# Nanobody mutations against a Bacillaceae DUF1798 family protein

Target, a DUF1798 family protein from Bacillaceae: MSKTEALALTEQMLKLLDEINDLYEEVRATKKECDFTNEVEPFAKKADELTDSWQQRIEAVIQNEQGHFTGERHVGQVVENIRQLSVQAFYWSTSYSRFKGYLQSTQFLLKTMERQLKESE

Starting nanobody, numbered sequentially along the chain: QVQLVESGGGLVQAGGSLRLSCAASGRTFSTSTMGWFRQAQGKEREFVATITWFSGRTYYTNSVKGRFTISRDDATNTVYLQMNSLKPEDTAIYYCAAAGGTGSFRAREPEYMDYWGQGTQVTVSS

Co-folded model of the target and the binder:
């Protein structure tokens, strides 16, 4: 039901982070100058759409469940991190350590939520 | 279970064209980075092209850039490799592969692919 949809979207969010990381590593290694209108904006918009769908489903699960859902208070942070990372990945001048820190913390939060969705099934 | 089935290989003269197809069965196609790899006789399997699931970005090995085009059709769960201006050096078994969770950069290495087809032979004669 709604947990199955939330789980599928959480897994897609984790795959999106993998693509964001791979994109940044390539942009950083090549020092590519990416076009905002044709590359950055379409990617970020698509990432926002997936993230909005995920947020809707995860918040519905949180609303309907009796047990304490670890990570509830971090849903907004995941959304904000993805929005920033999906743009920042296109710029080779983005700080490497800061980018990876936000990426890894976002991965951790999503994996924590994924585990809880699997356990409550 | 995921199965990948290649088709479209064959014998062609240098300068000719072939289009390879890879039909995927299973639900993971729409969220998988897909790729083509090839193995010439006596050589290691090598990266040819990949297309990412999320953004559709494409990557090619240098020797095929400008001649080969990878594409995907999510409605039919099929990935294609259009091969133009074929050379004898392109002779190989071509394999379709899918990565379940790895992005484009890592998907250029065979060991990061989760699923493989059985391959289709492409032979380019001079």
């Amino acid at each position: 039901m709604s947990k199955t949809e939330a789980l599928a979207l959480t897994e897609q969010m984790l795959k999106l982070l993998d693509e964001i990381n791979d994109l940044y590593e390539e942009v950083r290694a090549t020092k590519k100058e990416c076009d905002f209108t044709n590359e950055v904006e379409p990617f970020a918009k698509k990432a926002d759409e997936l993230t909005d769908s995920w947020q809707q489903r995860i918040e519905a699960v949180i609303q309907n469940e009796q047990g304490h859902f670890t990570g509830e208070r971090h849903v907004g942070q995941v959304v904000e991190n993805i929005r920033q990372l999906s743009v920042q990945a296109f710029y080779w001048s983005t700080s490497y350590s800061r980018f990876k820190g936000y990426l890894q913390s976002t991965q951790f939060l999503l994996k924590t939520m994924e585990r809880q969705l699997k356990e409550s099934e | 279970q995921v199965q990948l089935v290649e088709s479209g290989g064959g014998l062609v003269q240098a300068g000719g064209s072939l289009r390879l197809s890879c039909a995927a069965s299973g639900r993971t196609f729409s969220t998988s980075t897909m790729g083509w790899f090839r193995q010439a006789q006596g050589k290691e399997r090598e990266f040819v092209a990949t297309i990412t699931w999320f953004s559709g970005r494409t990557y090619y090995t240098n020797s095929v850039k400008g001649r080969f085009t990878i594409s995907r059709d999510d409605a039919t769960n099929t990935v294609y490799l259009q091969m133009n201006s074929l050379k004898p050096e392109d002779t190989a078994i071509y394999y379709c592969a899918a990565a379940g969770g790895t992005g484009s950069f890592r998907a250029r290495e065979p060991e990061y692919m989760d699923y493989w087809g059985q391959g289709t032979q492409v032979t380019v004669s001079s």

Every structure and binding outcome here comes from computation, not from experiment.

## Step 1

With p.Trp53Leu and p.Ser55Phe in CDR2, the binder ranks worse than the starting design, which remains the incumbent. Trp53 lay against target Gln12 and Lys15, while Ser55 hydrogen-bonded to target Glu19. The variant cannot be placed reliably, perhaps because leucine covers less surface and phenylalanine lacks a hydroxyl.

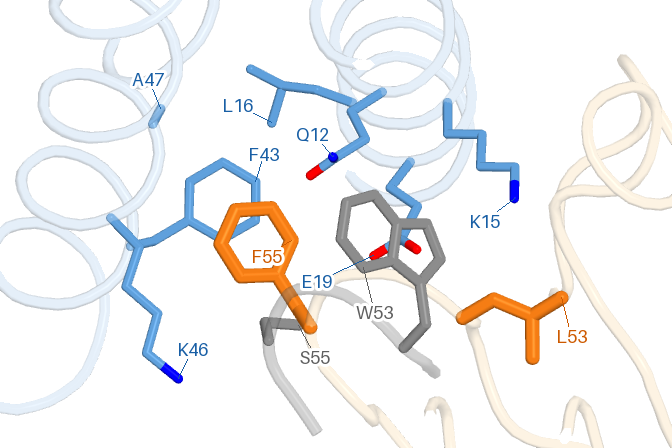
Mutations p.Trp53Leu and p.Ser55Phe near target Gln12, Lys15, Glu19 and Phe43, with old side chains gray, new ones orange and target residues blue. Throughout, dashed lines are the polar contacts of just the one model drawn; the text counts only contacts that most of the models share.

## Step 2

Combining p.Thr31His in CDR1 with p.Arg108Lys in CDR3 is predicted to weaken binding greatly. Thr31 touched target Gln12 and hydrogen-bonded to target Lys15; Arg108 had no stable partner. A bulkier histidine may fit poorly, but no dependable pose emerges to show this.

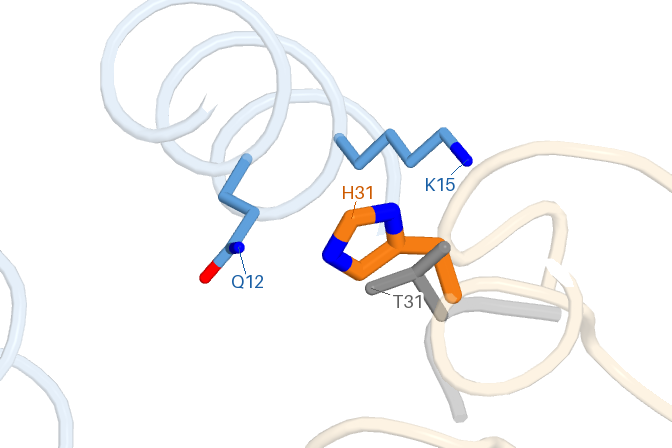
Mutation p.Thr31His overlaid on the earlier pose, beside target Gln12 and Lys15.

## Step 3

The pair p.Thr31Gln and p.Phe105Lys ranks about level with the incumbent, which stays. Gln31 keeps only the backbone hydrogen bond to target Lys15. In CDR3, Lys105 grazes target Asp22, where the phenyl ring had rested. Neither original side chain seems essential.

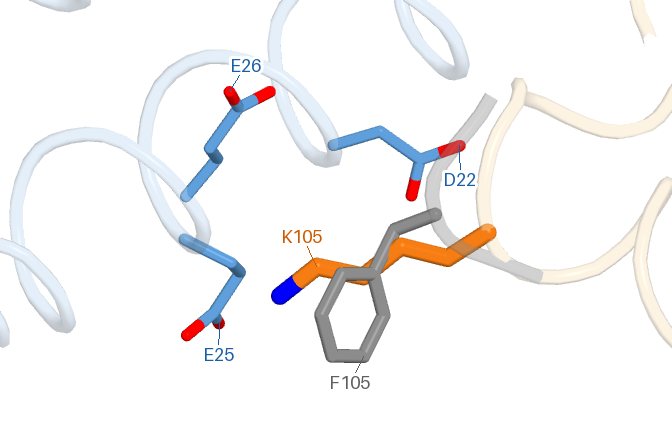
Mutation p.Phe105Lys near target Asp22, Glu25 and Glu26.

## Step 4

Carrying p.Thr31Asp and p.Thr52Trp, the design is expected to be a stronger binder and becomes the incumbent. Asp31 retains the backbone bond to target Lys15 and adds a salt bridge with it. In CDR2, Trp52 trades threonine's hydrogen bond to target Glu19 for broader packing across Glu19, Asp22 and Leu23. Binder Gly103 also gains a backbone bond to target Asp18. Charge pairing and added surface may both contribute.

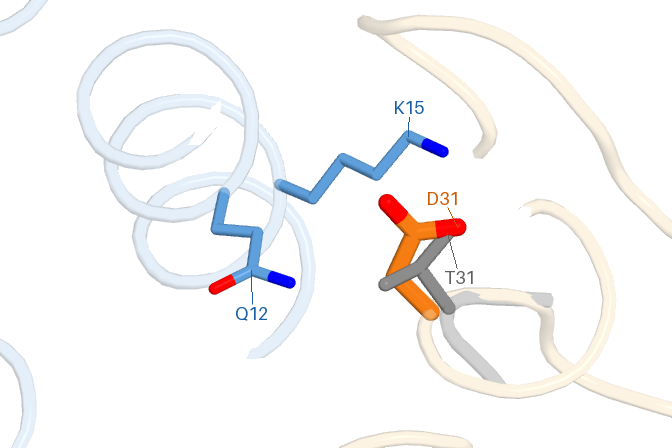
Mutation p.Thr31Asp beside target Gln12 and Lys15.

## Step 5

Together, p.Phe54Ser in CDR2 and p.Gly103Arg in CDR3 rank far lower, and the binder's placement becomes uncertain. Phe54 nestled among target Leu16, Phe43, Lys46, Ala47 and Leu50, a largely hydrophobic patch that serine is probably too small and polar to fill. Arginine might separately disturb the backbone bond from position 103 to target Asp18.

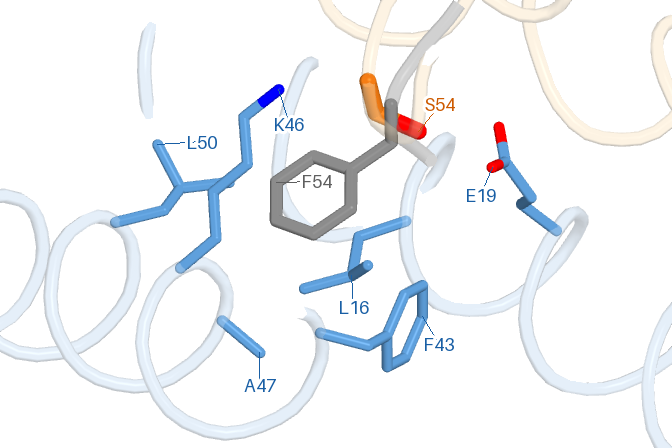
Mutation p.Phe54Ser overlaid on the earlier pose, among target Leu16, Phe43, Lys46, Ala47 and Leu50.

## Step 6

The variant with p.Arg57Lys in CDR2 and p.Ser104Arg in CDR3 is inferior by the score. Arg57 leaned on target Leu23 and formed a salt bridge with Glu39, despite the target's like-charged Lys32 nearby. Lys57 merely brushes target Glu26, suggesting that charge alone cannot replace arginine's reach. Position 104 only skims target Asp22, before and after.

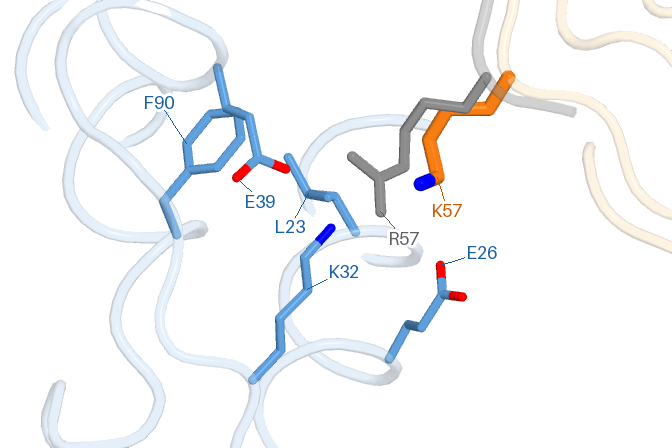
Mutation p.Arg57Lys near target Leu23, Glu26, Lys32 and Glu39.

## Step 7

Introducing p.Arg27Gln in CDR1 and p.Ser55Asp is expected to give a much weaker binder, with no trustworthy pose. Arg27 made no lasting contact. Ser55 touched target Phe43 and bonded to Glu19 through both backbone and side chain, so an aspartate there plausibly suffers repulsion from that glutamate.

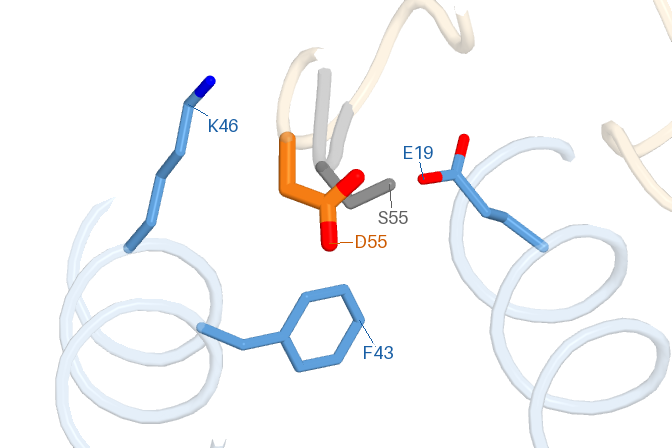
Mutation p.Ser55Asp overlaid on the earlier pose, near target Glu19, Phe43 and Lys46.

## Step 8

With p.Trp53Asp and p.Ser55Lys, the design ranks far worse and has no settled position on the target. Aspartate lacks the ring that covered target Gln12, Lys15 and Leu16. Lysine complements target Glu19 in charge, but may be too long for the space serine occupied.

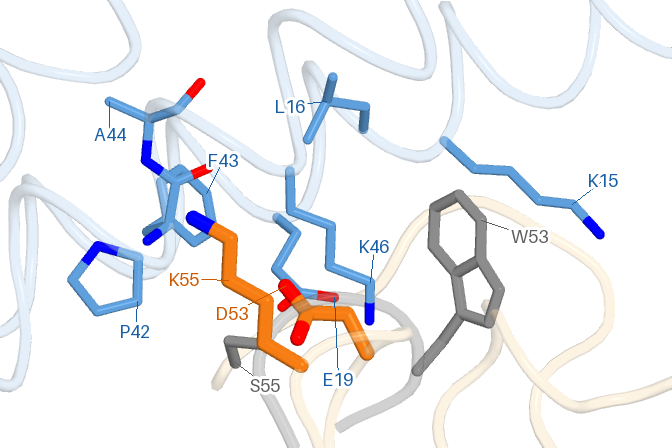
Mutations p.Trp53Asp and p.Ser55Lys overlaid on the earlier pose, near target Lys15, Leu16, Glu19 and Phe43.

## Step 9

Mutations p.Asp31Asn and p.Arg57Asn are predicted to weaken binding sharply. The model offers no reliable complex, but neutral amides cannot make the salt bridges that joined Asp31 to target Lys15 and Arg57 to target Glu39. Since neutral threonine and glutamine were tolerated at 31, losing Arg57 may matter more.

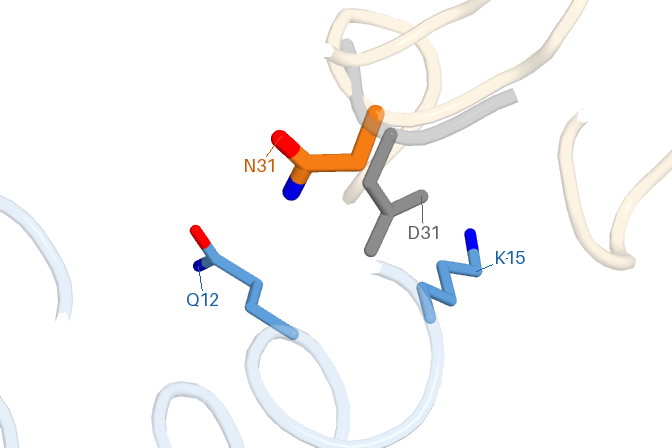
Mutation p.Asp31Asn beside target Gln12 and Lys15.

## Step 10

In CDR3, p.Arg108Ala and p.Met113Tyr rank far higher and give the new incumbent. Neither position holds a steady target contact, before or after. Elsewhere, binder Arg106 gains a salt bridge with target Asp22 and packing against Glu25, while binder Trp52 now reaches target Asp18. The effect appears indirect, possibly a reshaping of the loop, and cannot be assigned to either mutation.

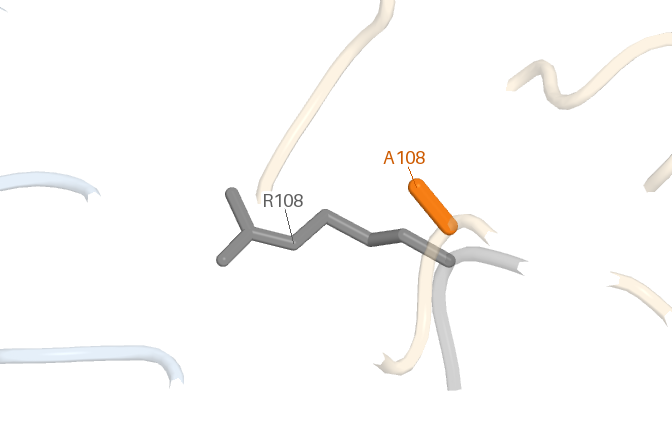
Mutation p.Arg108Ala, with the old binder overlaid on the new pose and no target residue close enough to draw.

## Step 11

Adding p.Gly101Ser and p.Arg106Ile to CDR3 leaves the design ranking lower. Gly101 grazed target Lys15, and serine makes only faint contacts with target Glu11, Lys15 and Glu114. Ile106 loses arginine's hold on target Asp22 and Glu25; a short hydrocarbon side chain probably offers little to this acidic surface.

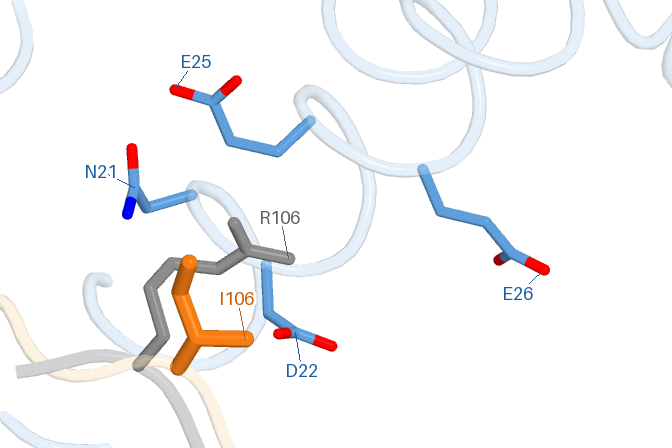
Mutation p.Arg106Ile near target Asn21, Asp22, Glu25 and Glu26.

## Step 12

Pairing the reversion p.Trp52Thr with p.Gly103Tyr is far inferior by the score, and no convincing pose results. Threonine is unlikely to span target Asp18, Glu19 and Asp22 as tryptophan did. Tyrosine also adds bulk where glycine lightly touched target Asp18 and Gln107.

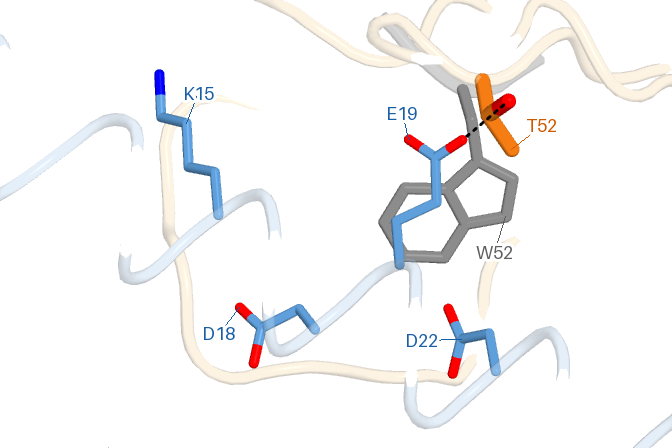
Mutation p.Trp52Thr near target Lys15, Asp18, Glu19 and Asp22.

## Step 13

The same p.Trp52Thr, now with p.Ser55Thr, ranks far worse, again without a dependable pose. Thr55 keeps a hydroxyl, but its extra methyl group might crowd target Glu19 or Phe43. Two declines sharing the reversion suggest that the incumbent relies on Trp52, although neither isolates it.

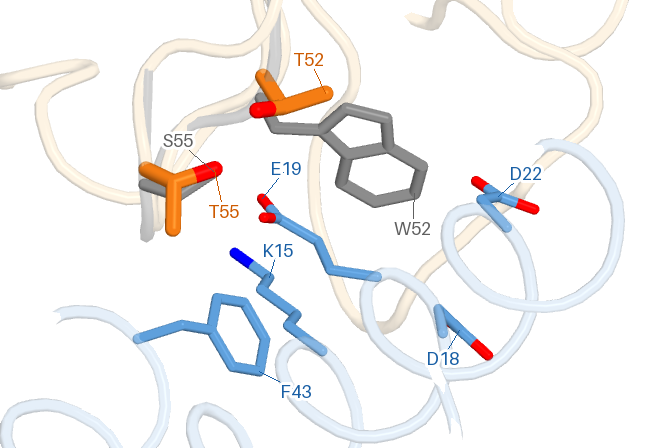
Mutations p.Trp52Thr and p.Ser55Thr near target Asp18, Glu19, Asp22 and Phe43.

## Step 14

A design bearing p.Trp53Glu and p.Arg106Lys is expected to be a far weaker binder. Glu53 loses tryptophan's packing on target Gln12 and Lys15, and Lys106 only brushes target Asp22 instead of forming a salt bridge. Hydrogen bonds from binder Asp31, Ser55 (backbone) and Tyr59 to target Gln12, Glu19 and Glu26, respectively, also vanish. A new salt bridge between binder Lys65 and target Glu26 apparently cannot compensate.

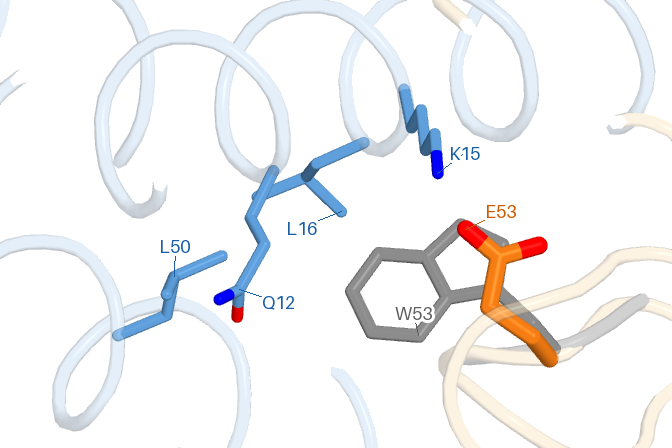
Mutation p.Trp53Glu near target Gln12, Lys15, Leu16 and Leu50.

## Step 15

With p.Gly101Asp and p.Arg106Phe, the binder ranks far lower and cannot be positioned with confidence. Phenylalanine cannot reproduce arginine's charge pairing with target Asp22. Aspartate might complement target Lys15, which Gly101 grazed, but it could also restrict a flexible part of the loop.

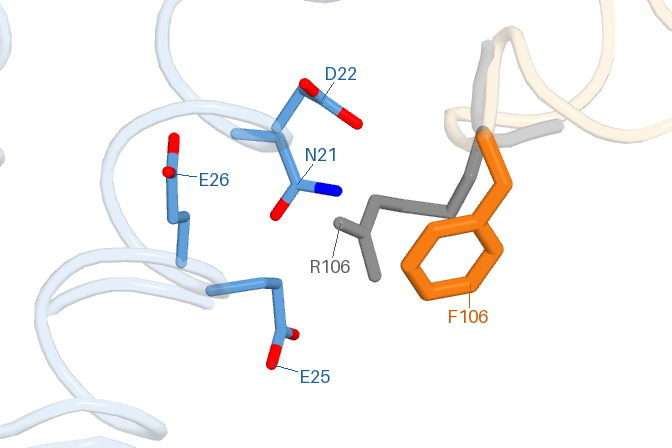
Mutation p.Arg106Phe near target Asn21, Asp22, Glu25 and Glu26.

## Step 16

The CDR3 mutations p.Thr102Ser and p.Gly103Lys are predicted to strengthen binding greatly, and both pass into the incumbent. The old residues made only glancing contact with target Asp18. Now Ser102 hydrogen-bonds to it and sits against target Leu14 and Lys15, while Lys103 bonds to Asp18 through the backbone, with no salt bridge seen. Binder Trp53 gains packing on target Leu16, though binder Tyr59 loses its hydrogen bond to target Glu26. The loop may simply sit more snugly.

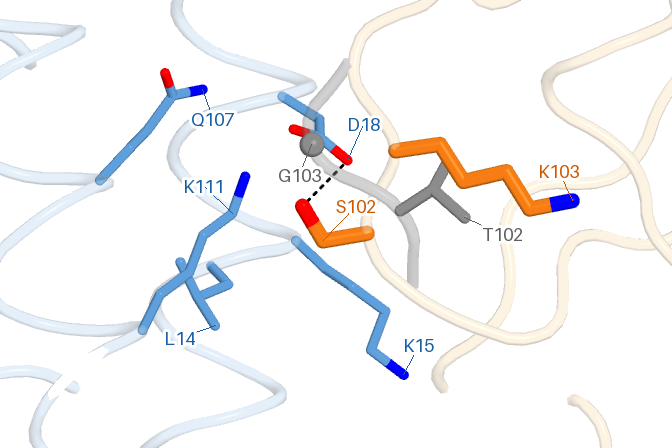
Mutations p.Thr102Ser and p.Gly103Lys near target Leu14, Lys15, Asp18, Gln107 and Lys111.

## The resulting design and what the target favors

The best design overall comes from step 16: QVQLVESGGGLVQAGGSLRLSCAASGRTFSDSTMGWFRQAQGKEREFVATIWWFSGRTYYTNSVKGRFTISRDDATNTVYLQMNSLKPEDTAIYYCAAAGGSKSFRAAEPEYYDYWGQGTQVTVSS

It carries p.Thr31Asp, p.Thr52Trp, p.Thr102Ser, p.Gly103Lys, p.Arg108Ala and p.Met113Tyr. It ranks far better than the start, and its interface is modelled with confidence.

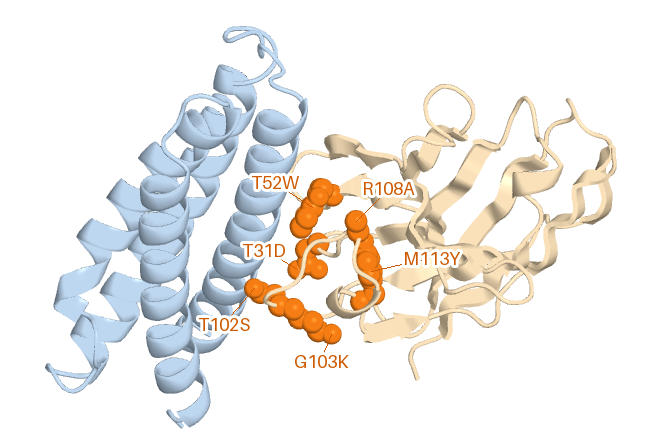
The whole final complex, with the target pale blue, the binder pale orange and side chains that differ from the start as orange spheres.

The predictions favor an aromatic core in the binder's CDR2: Trp52 across target Asp18, Glu19 and Asp22, Trp53 against target Gln12, Lys15 and Leu16, and Phe54 in the patch around target Phe43 and Leu50. Beside it, they favor a small hydroxyl, Ser55, facing target Glu19.

Around this core, the preferred binder charges complement the target's: Asp31 with Lys15, Arg57 with Glu39, and Arg106 with Asp22. In CDR3, binder Ser102, Lys103 and Tyr112 converge on target Asp18, and the Ala108 and Tyr113 pair seems to help indirectly.

The predictions argue against shrinking the three aromatics, enlarging or charging Ser55, and replacing Arg57 or Arg106, even with lysine. Because every step changes two residues, each single-position preference remains an inference.